Scientist: The target is the fumarate reductase iron-sulfur subunit from Spirochaetales: MSDSPQNDSQHNDQPQEFQTLSGEPVRMVRFRIARPQREEKWGQYVVPVKGHTTLVDALEWIKSNIDLTLMFRHSCHHGSCGTCGMIVNNNQALACTTRVMDLVEEAEAAGQDRKSFAIEVRPLQTMDHLGDLAVDPARLFRDFPRDADYLRPSEANKGSEVPQEIAEYQRFENCIECGLCVSSCPVVTMRDFMGPAGLASYNREVTKHPERSGELLPQVDSDRGVWGCDRHLACSQVCPTGVYPAKHIVQLQKKIKKTKQEPGKE

The starting nanobody is: QWQLVESGGGLVQAGGSLRLSCTASGFTIRNSVLGWYRQTAGNEREWVAFIRTGGSTKYADSVKGRFTISRDNAKNTVYLQMNSLKPEDTAVYYCAAYDFQYRRTSWGQGTPVTVSS

A model of the two together, with the target as the first chain:
């Protein structure tokens, strides 16, 4: 359908801004969305964007107004569930916290032509592909330590809420299991490597429960484990909640080296 | 379209040497981490070697001291020099590249290597 999605976009030499009935400025923004399982590998779309439009808002608009077959995952829309992870203009990001106009402004600052610029969106790599932008996160959890954390139901109050102390995130406890870090890591994408999320979780567990060090450190003392990290630091750069997985990997390496220097203290 | 094409595979006697090449088209390897992998029938693909953008290298234990990975950015090509070959090195060899600018991984289609005893 060559006319339908472009009737609200005009082919001209100038950026276009329009107003809603309430006077809100609207900008027509071009999107290029990967659809790897399809014969046509890229979808092209033009989307009306307001100042607070997020990438997930734009994707929902496309699905509702242009292409009902577009596949993507989303849930909370406020950066806490991790479901909407994608590669956006070559960076792993959460779609629901990515403002489309921020991406436009970045492109303009980089000198890209406003009338030919398009936001590129791809599915996360390193996960099993389900369709278009949707991936299966199950592979992310393969390399987390078993029995890593513990919550008990309250005997006094069934269905009790998570205690306030746990709900107040510590820096490491901020992980939302979104997969952005593993998707950004060259080593994970190219060979069998446990990856930044799994290794950070091991460091958290050993830090919280030092008595488990003798059990857990050997599980990561390998080229698949802590020694597979090439220090690219992409994982810490893309983490939306500030976990700093690369720092956790270094801490694990130091802990393993210390046990080899002082073997009776494991 | 991004492509990696391997060449240089073939039949060689144990103790011999081969040099594999992998040439990229559609992108420059200058901004890529490059790797070699191998696969035998019925088994998972095994990592062999990496070379980073700055030229530093890392090897699987099974090939350390025998294999050397190198890159020639001007020819857009990565190499695997395989010395002191053993029958267990028999596999289809694949190259791969991860490009940091586009955060994208590309794979070659493979080149077979057979090491006879």
């Amino acid at each position: 359908m060559s006319d339908s999605p472009q009737n609200d976009s005009q082919h001209n030499d100038q950026p276009q801004e329009f107003q809603t009935l309430s006077g809100e400025p609207v900008r027509m923004v071009r999107f290029r969305i990967a659809r790897p399982q399809r014969e046509e590998k890229w979808g092209q779309y033009v989307v009306p964007v307001k100042g607070h439009t997020t990438l997930v808002d734009a994707l929902e608009w496309i699905k509702s107004n242009i292409d009902l077959t577009l596949m993507f995952r989303h849930s909370c829309h406020h950066g806490s569930c991790g479901t909407c992870g994608m590669i956006v203009n070559n960076n792993q990001a959460l779609a629901c916290t990515t403002r489309v106009m921020d991406l436009v402004e970045e492109a303009e600052a980089a000198g890209q032509d406003r009338k030919s610029f398009a936001i590129e969106v791809r599915p996360l790599q390193t996960m099993d592909h389900l369709g278009d932008l949707a991936v299966d996160p199950a592979r992310l959890f393969r390399d987390f330590p078993r029995d890593a954390d513990y919550l008990r139901p309250s005997e006094a109050n069934k269905g009790s809420e998570v205690p306030q102390e746990i709900a107040e995130y510590q820096r490491f406890e901020n992980c939302i299991e979104c997969g952005l870090c593993v998707s950004s890591c060259p080593v994970v994408t190219m060979r069998d490597f446990m990856g930044p999320a799994g290794l950070a979780s091991y460091n958290r567990e050993v830090t919280k429960h030092p008595e488990r060090s003798g059990e857990l450190l050997p599980q990561v003392d390998s080229d698949r484990g802590v020694w597979g990290c090439d220090r690219h630091l992409a994982c810490s750069q893309v983490c939306p909640t500030g976990v700093y997985p690369a720092k956790h990997i270094v801490q694990l390496q130091k802990k393993i080296k210390k046990t080899k220097q002082e073997p009776g203290k494991e | 379209q991004w492509q990696l094409v391997e060449s240089g595979g073939g039949l060689v006697q144990a103790g011999g040497s081969l040099r594999l090449s992998c040439t990229a088209s559609g992108f420059t390897i200058r901004n890529s981490v490059l790797g070699w992998y191998r696969q035998t029938a019925g088994n998972e693909r095994e990592w062999v070697a990496f070379i980073r953008t700055g030229g530093s290298t890392k090897y699987a234990d099974s090939v350390k001291g025998r294999f050397t990975i190198s890159r020639d950015n001007a020819k857009n090509t990565v190499y695997l020099q395989m010395n002191s070959l053993k029958p267990e090195d028999t596999a289809v060899y694949y190259c791969a590249a991860y490009d940091f600018q586009y955060r994208r991984t590309s794979w070659g289609q493979g080149t077979p290597v057979t090491v006879s005893s």

Colleague: Every structure and outcome here is predicted, and nothing comes from binding measurements.

Scientist: Numbering each chain sequentially, what does binder substitution R52E in CDR2 do alongside R103T in CDR3?

Colleague: The pair is predicted to be tolerated, ranking about level with the start, which remains the running best. One positive charge is reversed and another removed, but neither design docks confidently, so contacts explain nothing here.

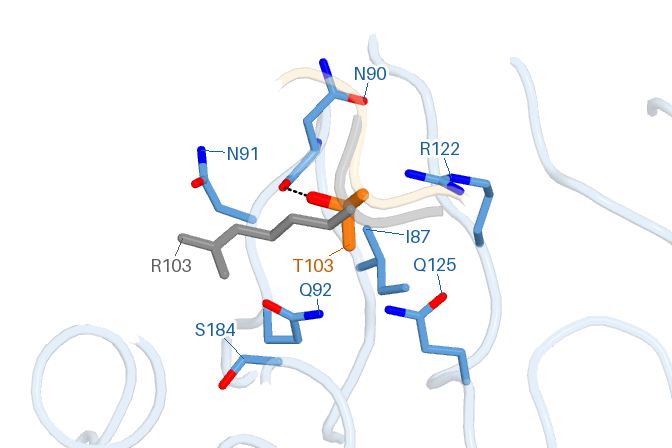
R103T near target N90, N91 and Q125, with the old side chain gray, the new one orange and target residues blue. Only one of the repeated predictions is pictured each time, with dashes for its possible hydrogen bonds; the text follows the consensus of the predictions, so the two can differ.

Scientist: What about R52L/K58R, both in CDR2?

Colleague: That scores below the start. Position 52 turns hydrophobic while 58 stays positive, and there is still no reliable pose to interpret.

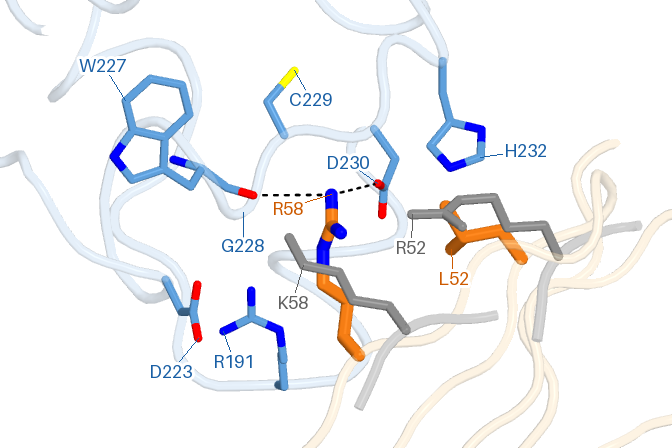
R52L/K58R near target R191, D223 and D230.

Scientist: And V33Y/R104G, in CDR1 and CDR3?

Colleague: A predicted gain, and the new running best. The binder now docks confidently, with Y33 lying against target P186 and M190 and hydrogen bonding to target D230 and H232. Tyrosine plausibly suits this mixed patch by offering both a ring and a hydroxyl. G104 only grazes target R122 and Q125, but removing arginine may help too.

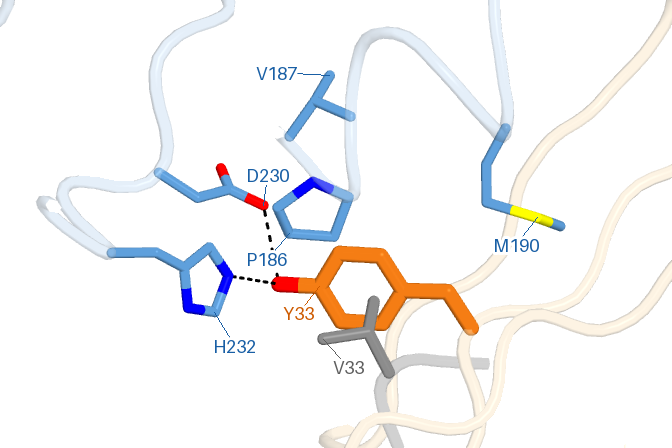
V33Y near target P186, M190, D230 and H232.

Scientist: From there, how does Y33V/R52K fare?

Colleague: It ranks worse, and the pose becomes uncertain. Valine lacks tyrosine's reach and hydroxyl. Binder R52 forms a salt bridge with target D230, though close to the like-charged target R191. Lysine keeps that charge with a different geometry, so either substitution could contribute.

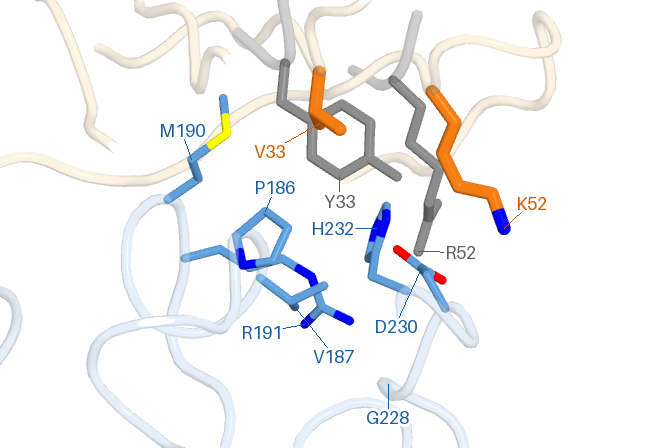
Y33V/R52K near target P186, R191 and D230.

Scientist: What happens with Y33A/Y98V/R103G?

Colleague: A large predicted loss, with no dependable pose. In the running best, CDR3's Y98 rests on target P186, T189 and M190, while R103 contacts target N90 and hydrogen bonds to target N91. Shrinking both along with Y33 probably strips away too much interface.

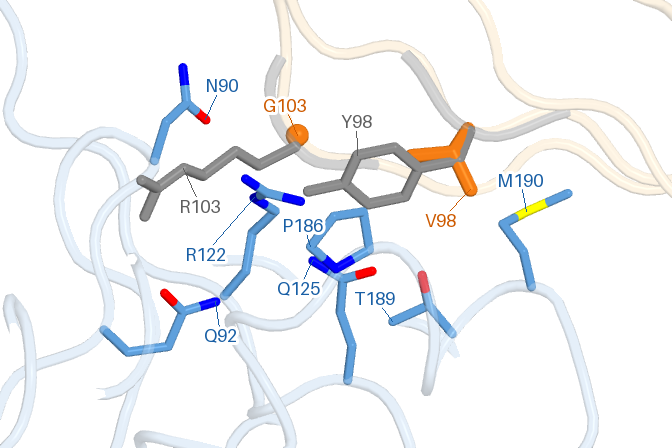
Y98V/R103G laid onto the earlier pose, near target N90, P186 and M190.

Scientist: And the round with Y33D/A97Y?

Colleague: It scores far below the running best and has no clear placement. Aspartate would replace a ring with negative charge near target D230. In CDR3, A97 just brushes target M190, and there may be no room for tyrosine.

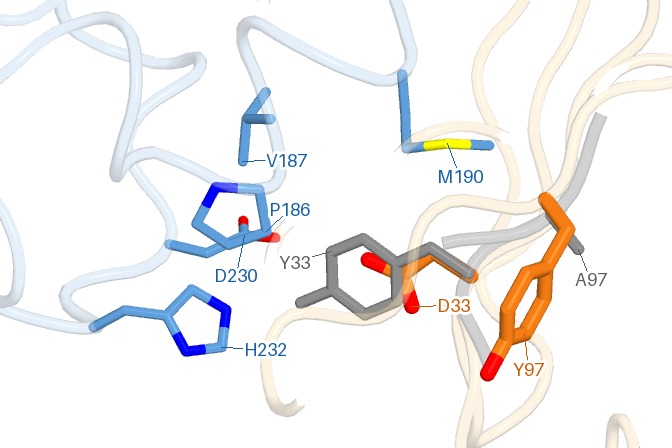
Y33D/A97Y laid onto the earlier pose, near target M190 and D230.

Scientist: How about Y33V/F100Q?

Colleague: By the model, it is far less likely to bind. CDR3's F100 sits against target P186 and H232, both also contacted by binder Y33. Taking two rings from one patch may be why the pose is no longer reliable.

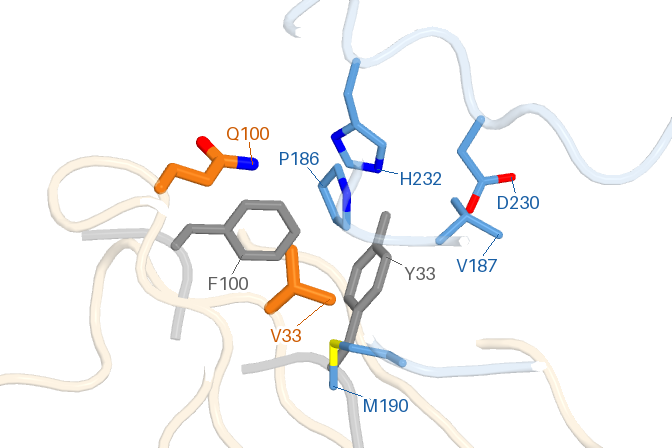
Y33V/F100Q near target P186 and H232.

Scientist: What does F100W/Y102D do in CDR3?

Colleague: It is predicted to be very damaging, leaving the docking unresolved. Tryptophan may be too bulky for phenylalanine's place. Binder Y102 hydrogen bonds to target R122 through its backbone, which aspartate could also do, so that contact doesn't explain the loss.

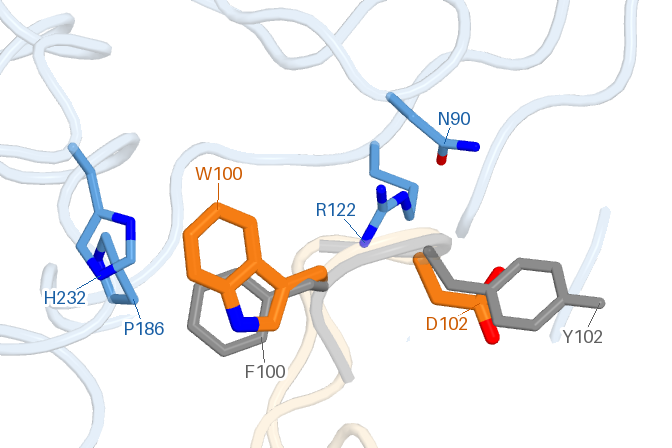
F100W/Y102D laid onto the earlier pose, near target N90, R122, P186 and H232.

Scientist: And Y33I/T105N?

Colleague: That ranks far worse, without a settled pose. Isoleucine is hydrophobic but cannot supply tyrosine's hydrogen bonds. CDR3's T105 only skims target Q125, T189 and M190, making position 33 the likelier cause, though the effects aren't separated.

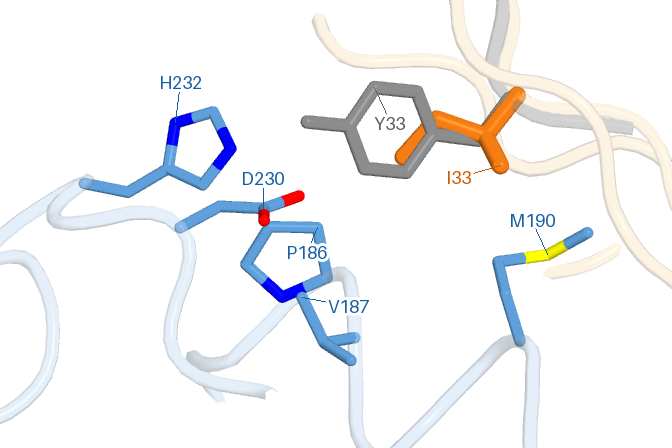
Y33I laid onto the earlier pose, near target P186, D230 and H232.

Scientist: What comes of F50K/A97Y?

Colleague: The predicted loss is large and the placement uncertain. CDR2's F50 lies against target M190 and R191. Lysine would swap that aromatic surface for positive charge beside an arginine, while tyrosine at binder position 97 may again crowd its surroundings.

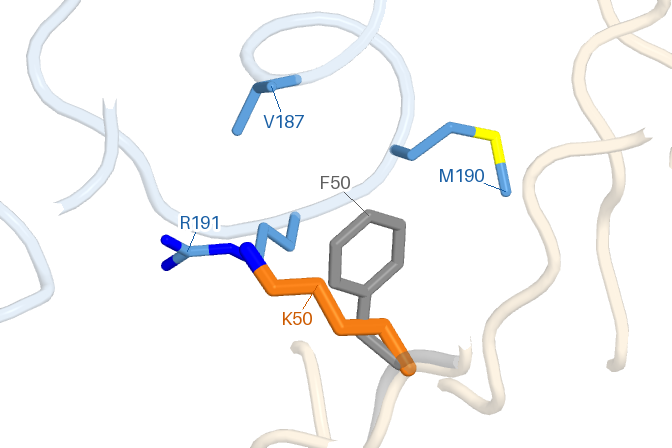
F50K laid onto the earlier pose, near target M190 and R191.

Scientist: And G35K/F50H?

Colleague: It scores far below the running best, with no trustworthy pose. CDR1's G35 lightly touches target M190, so lysine could push a long, charged chain into the interface. Histidine keeps a ring at 50, but a smaller, more polar one that may suit methionine less.

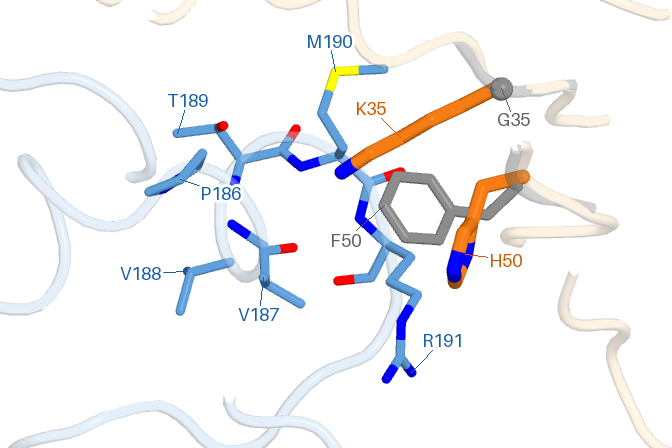
G35K/F50H laid onto the earlier pose, near target M190 and R191.

Scientist: How does the A97S/Y102H round go?

Colleague: The pair is predicted to be strongly damaging, and confident docking disappears. Serine adds a hydroxyl near target M190, and histidine shrinks the ring at binder position 102. The old contacts, a light touch and a backbone bond, don't account for so large a drop.

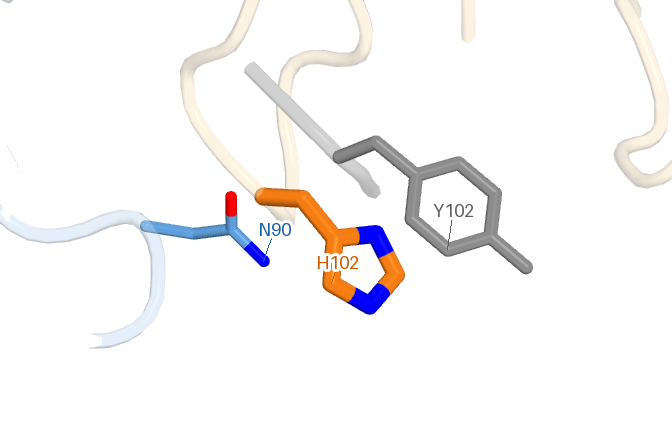
Y102H near target N90.

Scientist: What about Y33V/F100L?

Colleague: It ranks far worse and lacks a firm pose. Leucine, unlike the earlier glutamine, keeps position 100 hydrophobic. A flat ring may matter against target H232, but both variants also lose binder Y33, so that remains an inference.

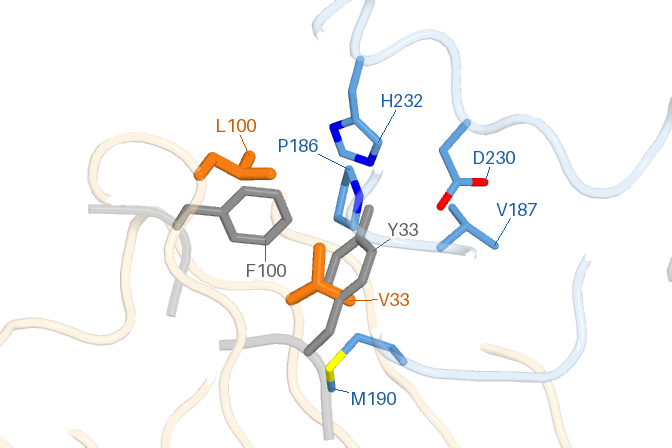
Y33V/F100L near target P186 and H232.

Scientist: And R52Y/G104M/T105P?

Colleague: A large predicted gain, making this the running best. Binder Y52 gives up the salt bridge but fits against target V187, G228 and D230, hydrogen bonding to target R191 and the G228 backbone. Turning a likely repulsion from R191 into a hydrogen bond may help, though no substitution is isolated. M104 and P105 make little contact, like their predecessors.

Elsewhere, binder T53 gains a hydrogen bond to target D230, and binder K64 a salt bridge with target D223. Binder Y33 loses its bond to target H232, and F100 its packing against target P186.

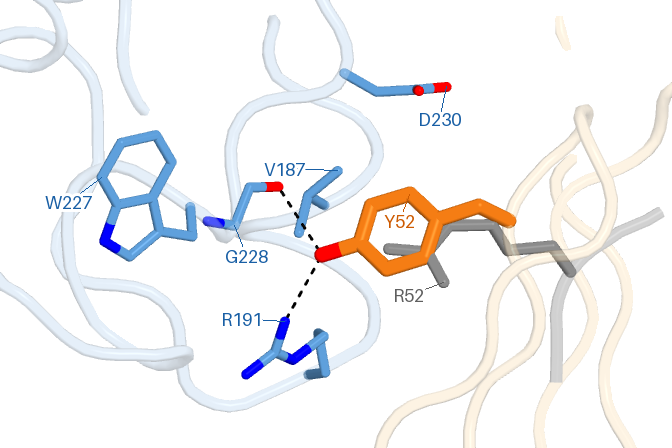
R52Y near target V187, R191, G228 and D230.

Scientist: On that background, what does Y33I/G35A/Y52F do?

Colleague: The model finds it far less likely to bind and cannot place it confidently. Two hydroxyls disappear: Y33's, which bonds to target D230, and Y52's, which serves target R191 and G228. Those losses probably matter, although alanine also adds bulk near target M190.

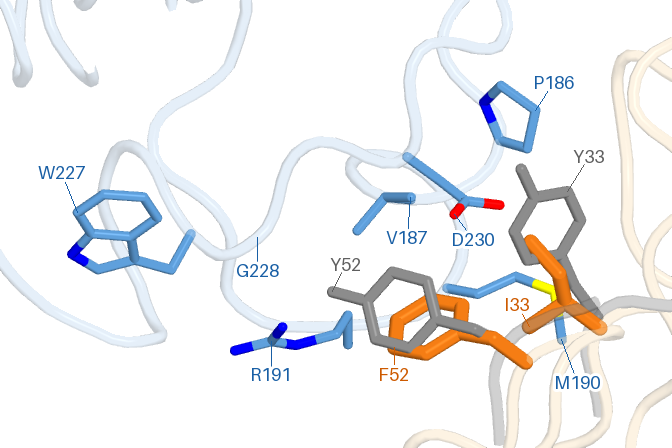
Y33I/Y52F laid onto the earlier pose, near target R191, G228 and D230.

Scientist: And L34M/R103N?

Colleague: It scores above the running best and replaces it. Binder N103 keeps arginine's hydrogen bonds to target N91 and the N90 backbone, and its own backbone still bonds to target Q125. The bond to target Q92 goes, as does binder K64's salt bridge. CDR1's M34, like leucine, only grazes target M190. A short amide may fit this polar patch more easily, but the contacts don't clearly explain the gain, and either substitution could contribute.

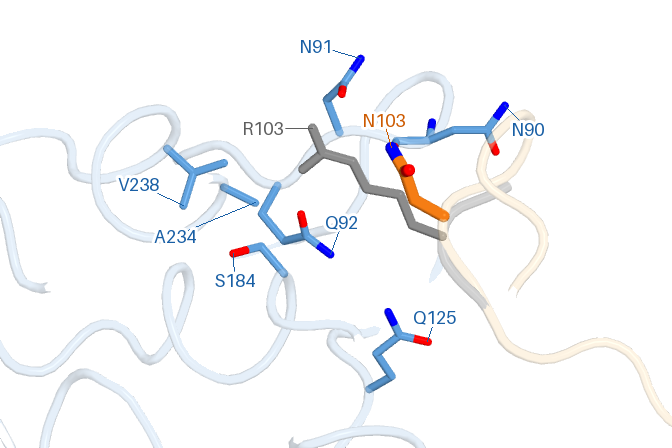
R103N near target N90, N91, Q92 and Q125.

Scientist: Which design is best overall?

Colleague: The one carrying V33Y/L34M/R52Y/R103N/R104M/T105P, which ranks far better than the start and has a confident predicted interface: QWQLVESGGGLVQAGGSLRLSCTASGFTIRNSYMGWYRQTAGNEREWVAFIYTGGSTKYADSVKGRFTISRDNAKNTVYLQMNSLKPEDTAVYYCAAYDFQYNMPSWGQGTPVTVSS

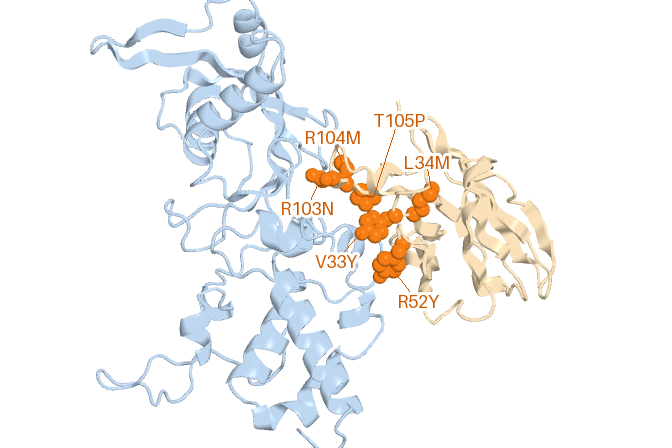
The final complex, with the target pale blue, the binder pale orange and side chains that differ from the start as orange spheres.

Scientist: What does this target want from a binder?

Colleague: The predictions favor an aromatic surface around target P186, M190 and R191. The binder supplies F50 and Y98, plus framework Y37 and W47, while F100 covers target H232 and P105 now rests against target T189 and M190. Tyrosines at binder positions 33 and 52 combine packing with hydrogen bonds to target D230, R191 and G228.

Polar contacts complete the modelled interface: binder T53 with target D230, positively charged K58 with target D223, the Y102 backbone with target R122, and N103 with target N90, N91 and Q125.

The predictions also favor keeping binder positions 35 and 97 small and retaining Y102. They disfavor losing the ring at 33, putting charged or polar residues at 50, and replacing F100. Because every round combines substitutions, these preferences are firmer as a pattern than at any single position.